# Nanobody designs against a bacterial guanylate kinase

Target, bacterial guanylate kinase: MTRPKRGVMIIVSAPSGAGKTTLCRELLKIVPALRFSVSYTTRPPRHREKNGKDYFFVSPEEFERMERRGEFIEREEIFGNLYGTSRKNIDSMLASGDDVLLDVDTRGAKNLKQALNEGIYVFILPPSLQALEERLKRRGSEDEPSMIRRLERAVDEINDNYWYDYIIFNDRVKTSVSVLQSIYVAEKNRRIRQLDKVAEVIRSKEAGRTDGKNYR

Starting nanobody (both chains numbered sequentially): QVQLQESGGGLVQAGGSLRLSCAASGRTDDILNLGWFRQAPGKEREFVAAIHVEDGRTNYADSVKGRFTISRDNAKNTVYLQMNSLKPEDTAVYYCAALVPIGKRFTETYWGQGTQVTVSS

All structures and binding effects below are model predictions, and experiments might show something different.

## N33->F

The binder's N33, in CDR1, lay against target F79. Given N33->F, the model expected improved binding, and the mutation was kept. The phenylalanine touched target R43 and N81 as well as F79, and probably engaged this patch better than the small, neutral amide had.

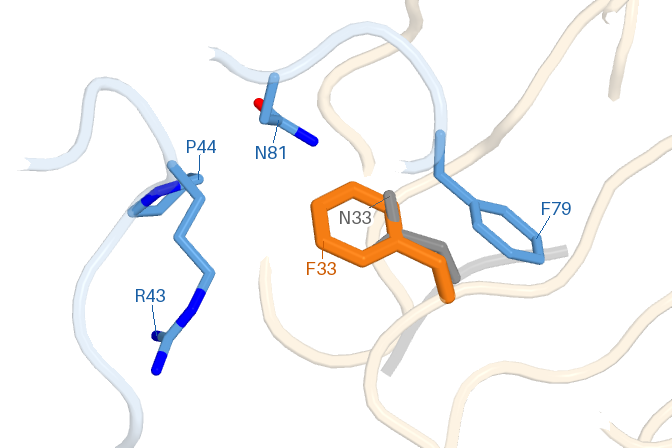
N33->F beside target R43, P44, F79 and N81, with the old side chain gray, the new one orange and target residues blue. These views use one predicted model apiece and draw its polar contacts as dashes; only those that persist from model to model count as bonds in the text.

## F106->Y

In CDR3, F106 rested on the target's helical residues T21, C24, R25 and L28, and on F36. The F106->Y variant was predicted to be about as good a binder as the best design so far, so F106 stayed. Tyrosine gave up target C24 and L28 but reached D103, apparently an even trade.

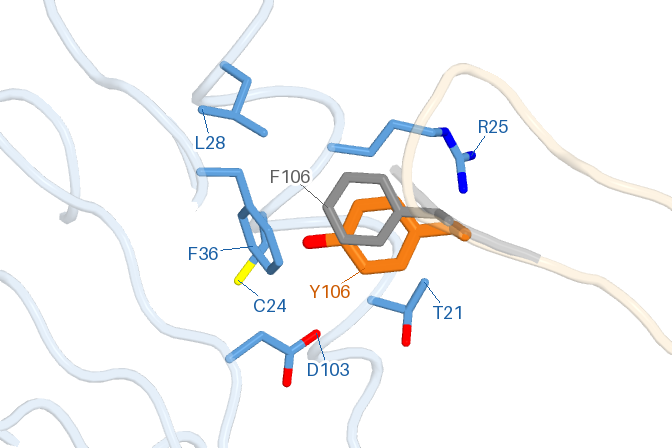
F106->Y with target T21, C24, R25, L28, F36 and D103.

## G35->D/F106->I

G35, in CDR1, only grazed target F79, while F106 contacted target T21, C24, R25, L28 and F36. The G35->D/F106->I variant was predicted to bind far less avidly than the best design so far, and was dropped. The model could not place it reliably. A charge beside F79 or the loss of the ring at 106 could have been responsible, but this variant did not separate them.

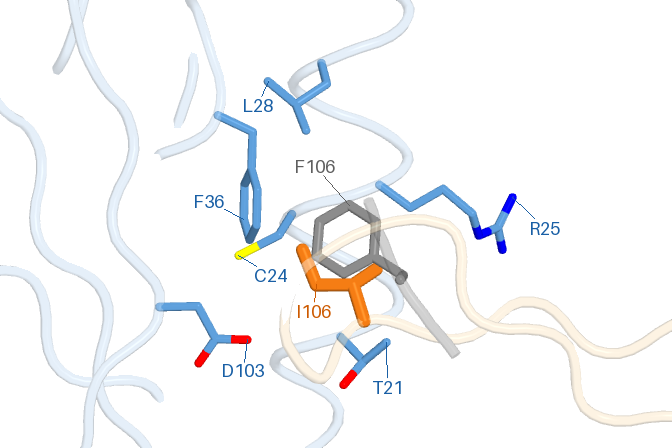
The F106->I mutation with target T21, C24, R25, L28, F36 and D103.

## F33->I

The CDR1 ring of F33 touched target R43, F79 and N81. Against the best design so far, F33->I was predicted to leave binding essentially unchanged, and F33 remained. Isoleucine contacted only F79, while binder H52 gained a hydrogen bond to target N81. An aromatic ring thus seemed optional here.

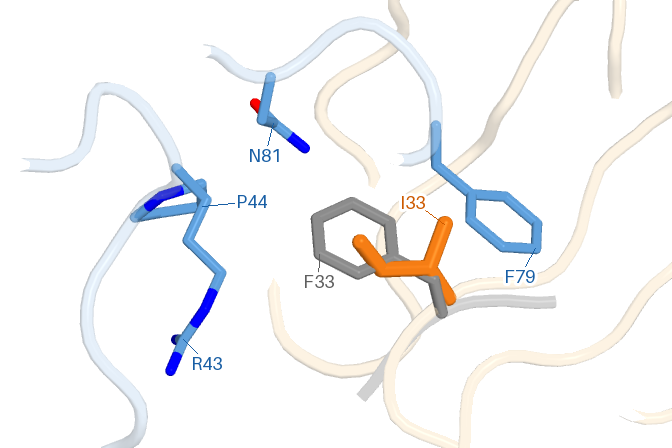
F33->I with target R43, P44, F79 and N81.

## E54->Q

The binder's E54, in CDR2, lay against target H47 and hydrogen-bonded to its backbone. With E54->Q, predicted binding held, and the mutation was not adopted. Glutamine made no lasting contact with the target, suggesting that the link to H47 contributed little.

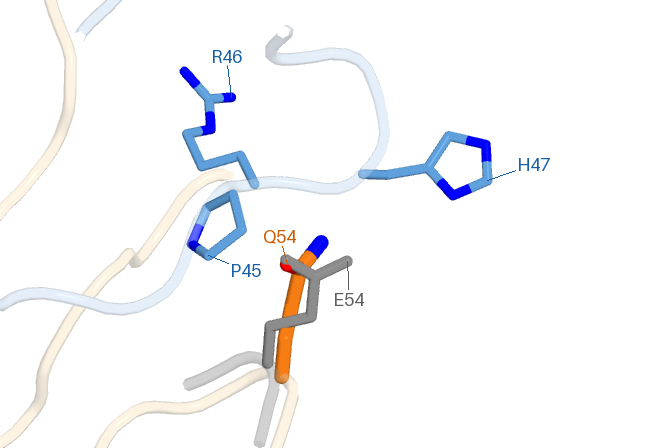
E54->Q near target P45, R46 and H47.

## D55->E

D55, also in CDR2, just brushed target P44. Given D55->E, the model expected much the same binding, so D55 stayed. The longer glutamate settled against P44, but a charged side chain probably had little to gain from a proline ring.

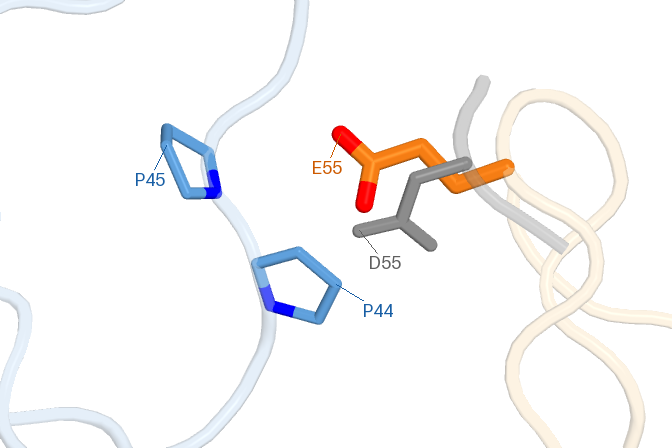
D55->E near target P44 and P45.

## H52->F/R57->K

The CDR2 residues H52 and R57 both leaned on target P44. The H52->F/R57->K variant was a better predicted binder than the best design so far, and both mutations were carried forward. F52 spread across target P44, P45 and R46, K57 stayed on P44, and binder N59 gained a hydrogen bond to the backbone of target G80. A nonpolar ring plausibly suited this proline-rich loop, although neither mutation was tested alone.

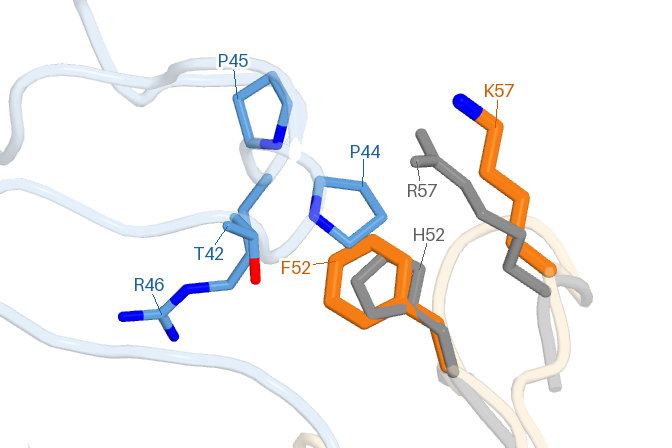
H52->F/R57->K with target T42, P44, P45 and R46.

## G103->W

The binder's G103, in CDR3, had no consistent contact with the target. In the model, the G103->W variant bound more avidly, and it became the best design so far. Tryptophan covered target C24, R25, L28 and F36, probably burying a largely nonpolar surface with its broad ring.

Other contacts changed too. Binder F106 left target R25, and binder R105 lost its hydrogen bonds to the backbone of target K53 and D54 but met target Y55. Binder K104 reached target F36, and binder E54 added a hydrogen bond to target H47.

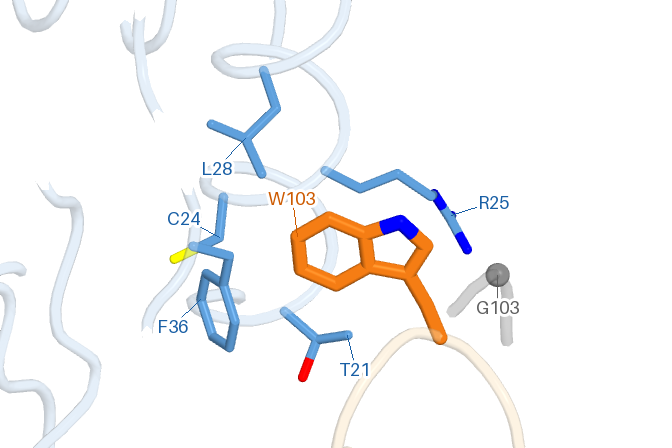
G103->W with target T21, C24, R25, L28 and F36.

## F33->D

At this stage F33 in CDR1 touched target R43 and F79. Against the best design so far, F33->D was predicted to make little difference, and was not kept. Aspartate stayed on F79 and formed a salt bridge with target R46. The binder shifted, its L32 leaving target R43 and its F52 moving from R46 to R43. The charge pair may have made up for the lost ring.

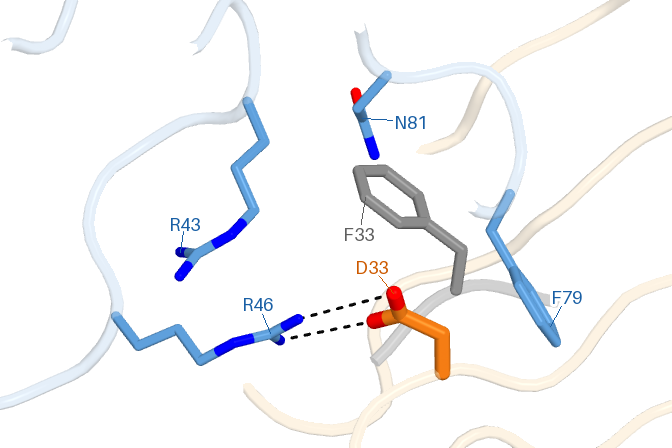
F33->D with target R43, R46, F79 and N81.

## R105->P

R105, in CDR3, lay on target F36 and Y55, hydrogen-bonded to S39 and T85, and formed a salt bridge with E76. Under R105->P, predicted binding held steady, and R105 was retained. Proline kept only the F36 contact. Binder W103 exchanged target C24 and F36 for K29, while binder D30 gained a salt bridge with target R46. Such rearrangements may have compensated, or the arginine's polar bonds may have barely repaid the cost of shedding water.

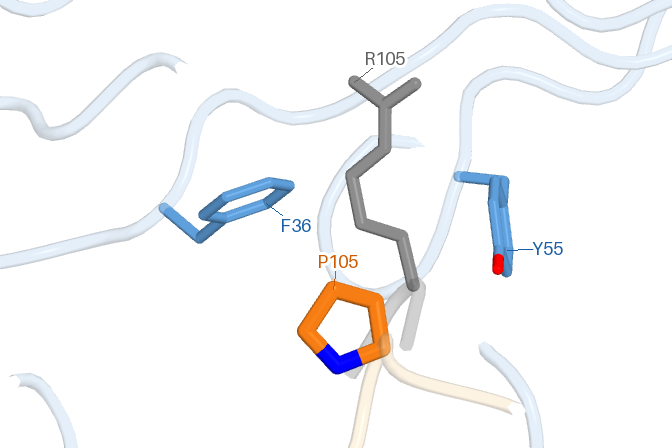
R105->P with target F36 and Y55, the earlier binder laid onto the new pose.

## N59->Y

N59, in CDR2, hydrogen-bonded to target N81. Given N59->Y, the model expected roughly unaltered binding, so N59 stayed. Tyrosine lay against target G80 and N81, while binder F52 lost target R46 and binder K57 lost target P44. The new packing seemed only to balance these losses and the missing hydrogen bond.

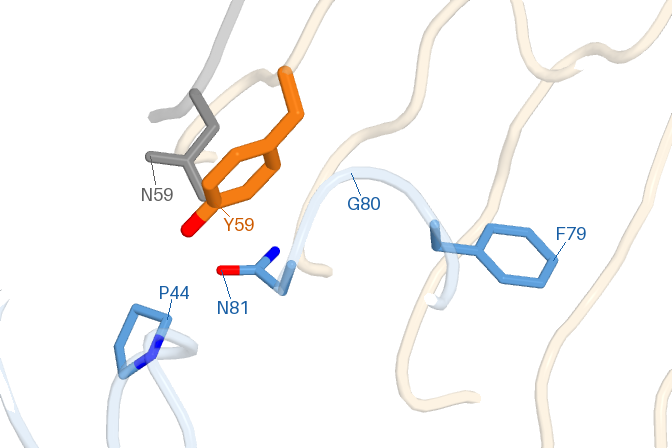
N59->Y with target P44, F79, G80 and N81.

## G35->N

G35 in CDR1 made only glancing contact with target F79. The G35->N variant was a far worse predicted binder than the best design so far, and was discarded. Asparagine pressed on F79, but binder A97 and T109 lost that ring and binder R105 lost target Y55. A new salt bridge between binder E44 and target R149 did not compensate. Glycine probably left the room that F79 needed, which would also fit the earlier result with aspartate here.

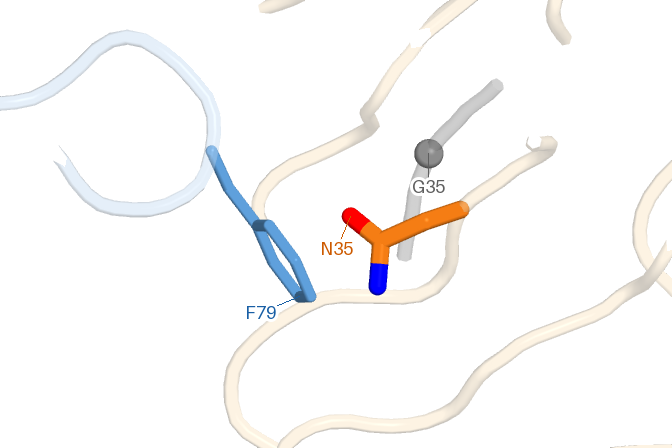
G35->N beside target F79.

## E54->K/L99->F

The binder's E54 in CDR2 touched target R46 and H47, with hydrogen bonds to H47, while L99 in CDR3 sat against target I78 and F79. The E54->K/L99->F variant was expected to bind far less avidly than the best design so far, and was set aside. No dependable binding arrangement emerged. Lysine might have been repelled by R46, or phenylalanine might have crowded F79, but this variant alone could not distinguish the two.

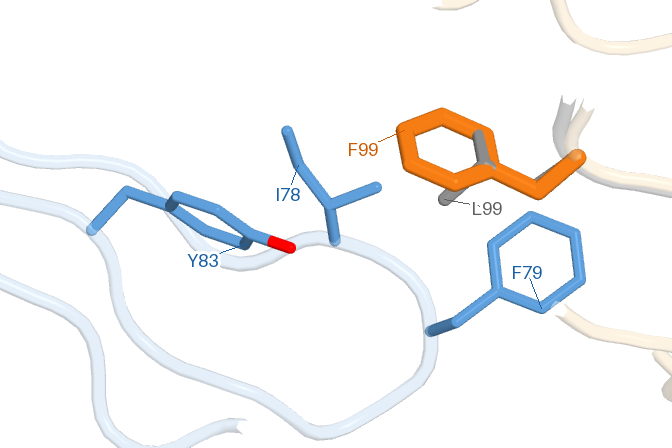
The L99->F mutation with target I78, F79 and Y83, the variant laid onto the earlier design's pose.

## A98->P

A98, in CDR3, scarcely reached target F79. Against the best design so far, A98->P was predicted to give a much poorer binder, and A98 stayed. The model found no reliable placement, leaving no contacts to explain the result. Proline restricts the backbone and lacks an amide hydrogen, so it may have distorted the base of CDR3, where A97 and L99 met F79.

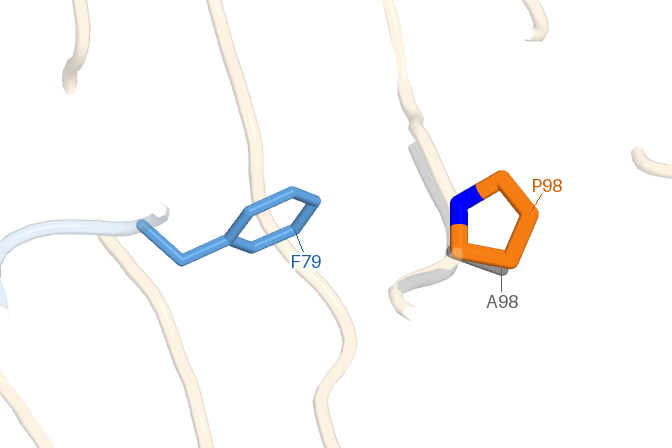
A98->P near target F79, the variant laid onto the earlier design's pose.

## L99->F

L99 in CDR3, which contacted target I78 and F79, was next changed alone. With L99->F, predicted binding worsened sharply, and leucine was kept. Phenylalanine touched the same two residues and binder K57 lost target P44, which hardly explained so large a drop. The rigid ring may have fitted poorly in a space suited to leucine. This mutation could by itself have accounted for the large loss with E54->K/L99->F, leaving the lysine's effect unknown.

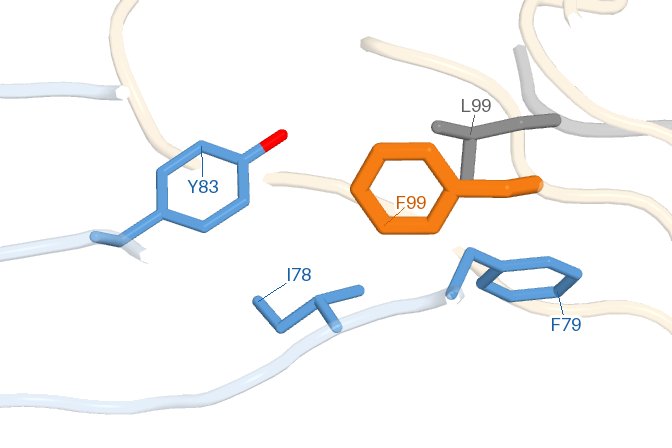
L99->F with target I78, F79 and Y83.

## Final design and what the predictions favored

The best design overall carried N33->F/H52->F/R57->K/G103->W. It was predicted to bind far better than the starting nanobody, with a confidently modelled interface.

Final sequence: QVQLQESGGGLVQAGGSLRLSCAASGRTDDILFLGWFRQAPGKEREFVAAIFVEDGKTNYADSVKGRFTISRDNAKNTVYLQMNSLKPEDTAVYYCAALVPIWKRFTETYWGQGTQVTVSS

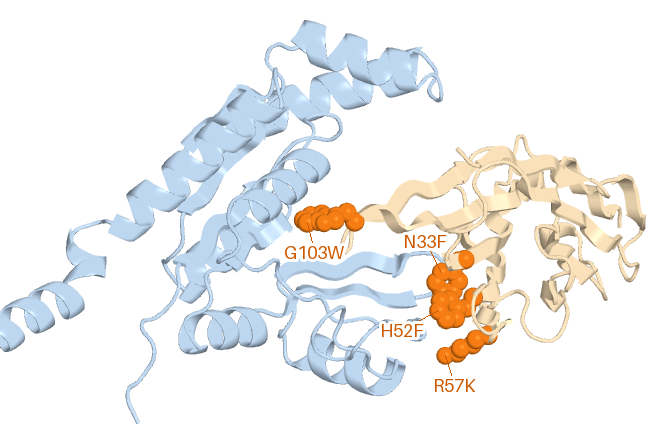
The final complex, with the target pale blue, the binder pale orange and side chains that differ from the start as orange spheres.

The predictions favored a close, mostly nonpolar pocket around target F79, formed by binder F33, F37, F47, A50, A97, L99 and T109. Position 33 was flexible: phenylalanine improved on asparagine, and isoleucine or aspartate did about as well as phenylalanine.

Two more patches appeared to suit aromatic side chains. Binder W103 covered target C24, R25, L28 and F36, beside a phenylalanine or tyrosine at 106. Binder F52, favored together with K57, covered the target's P44 to R46 loop. The polar contacts of binder E54, N59 and R105 could each be given up with little predicted change.

The changes to avoid lay around the F79 pocket, where the model favored keeping glycine at 35, alanine rather than proline at 98, and leucine rather than phenylalanine at 99.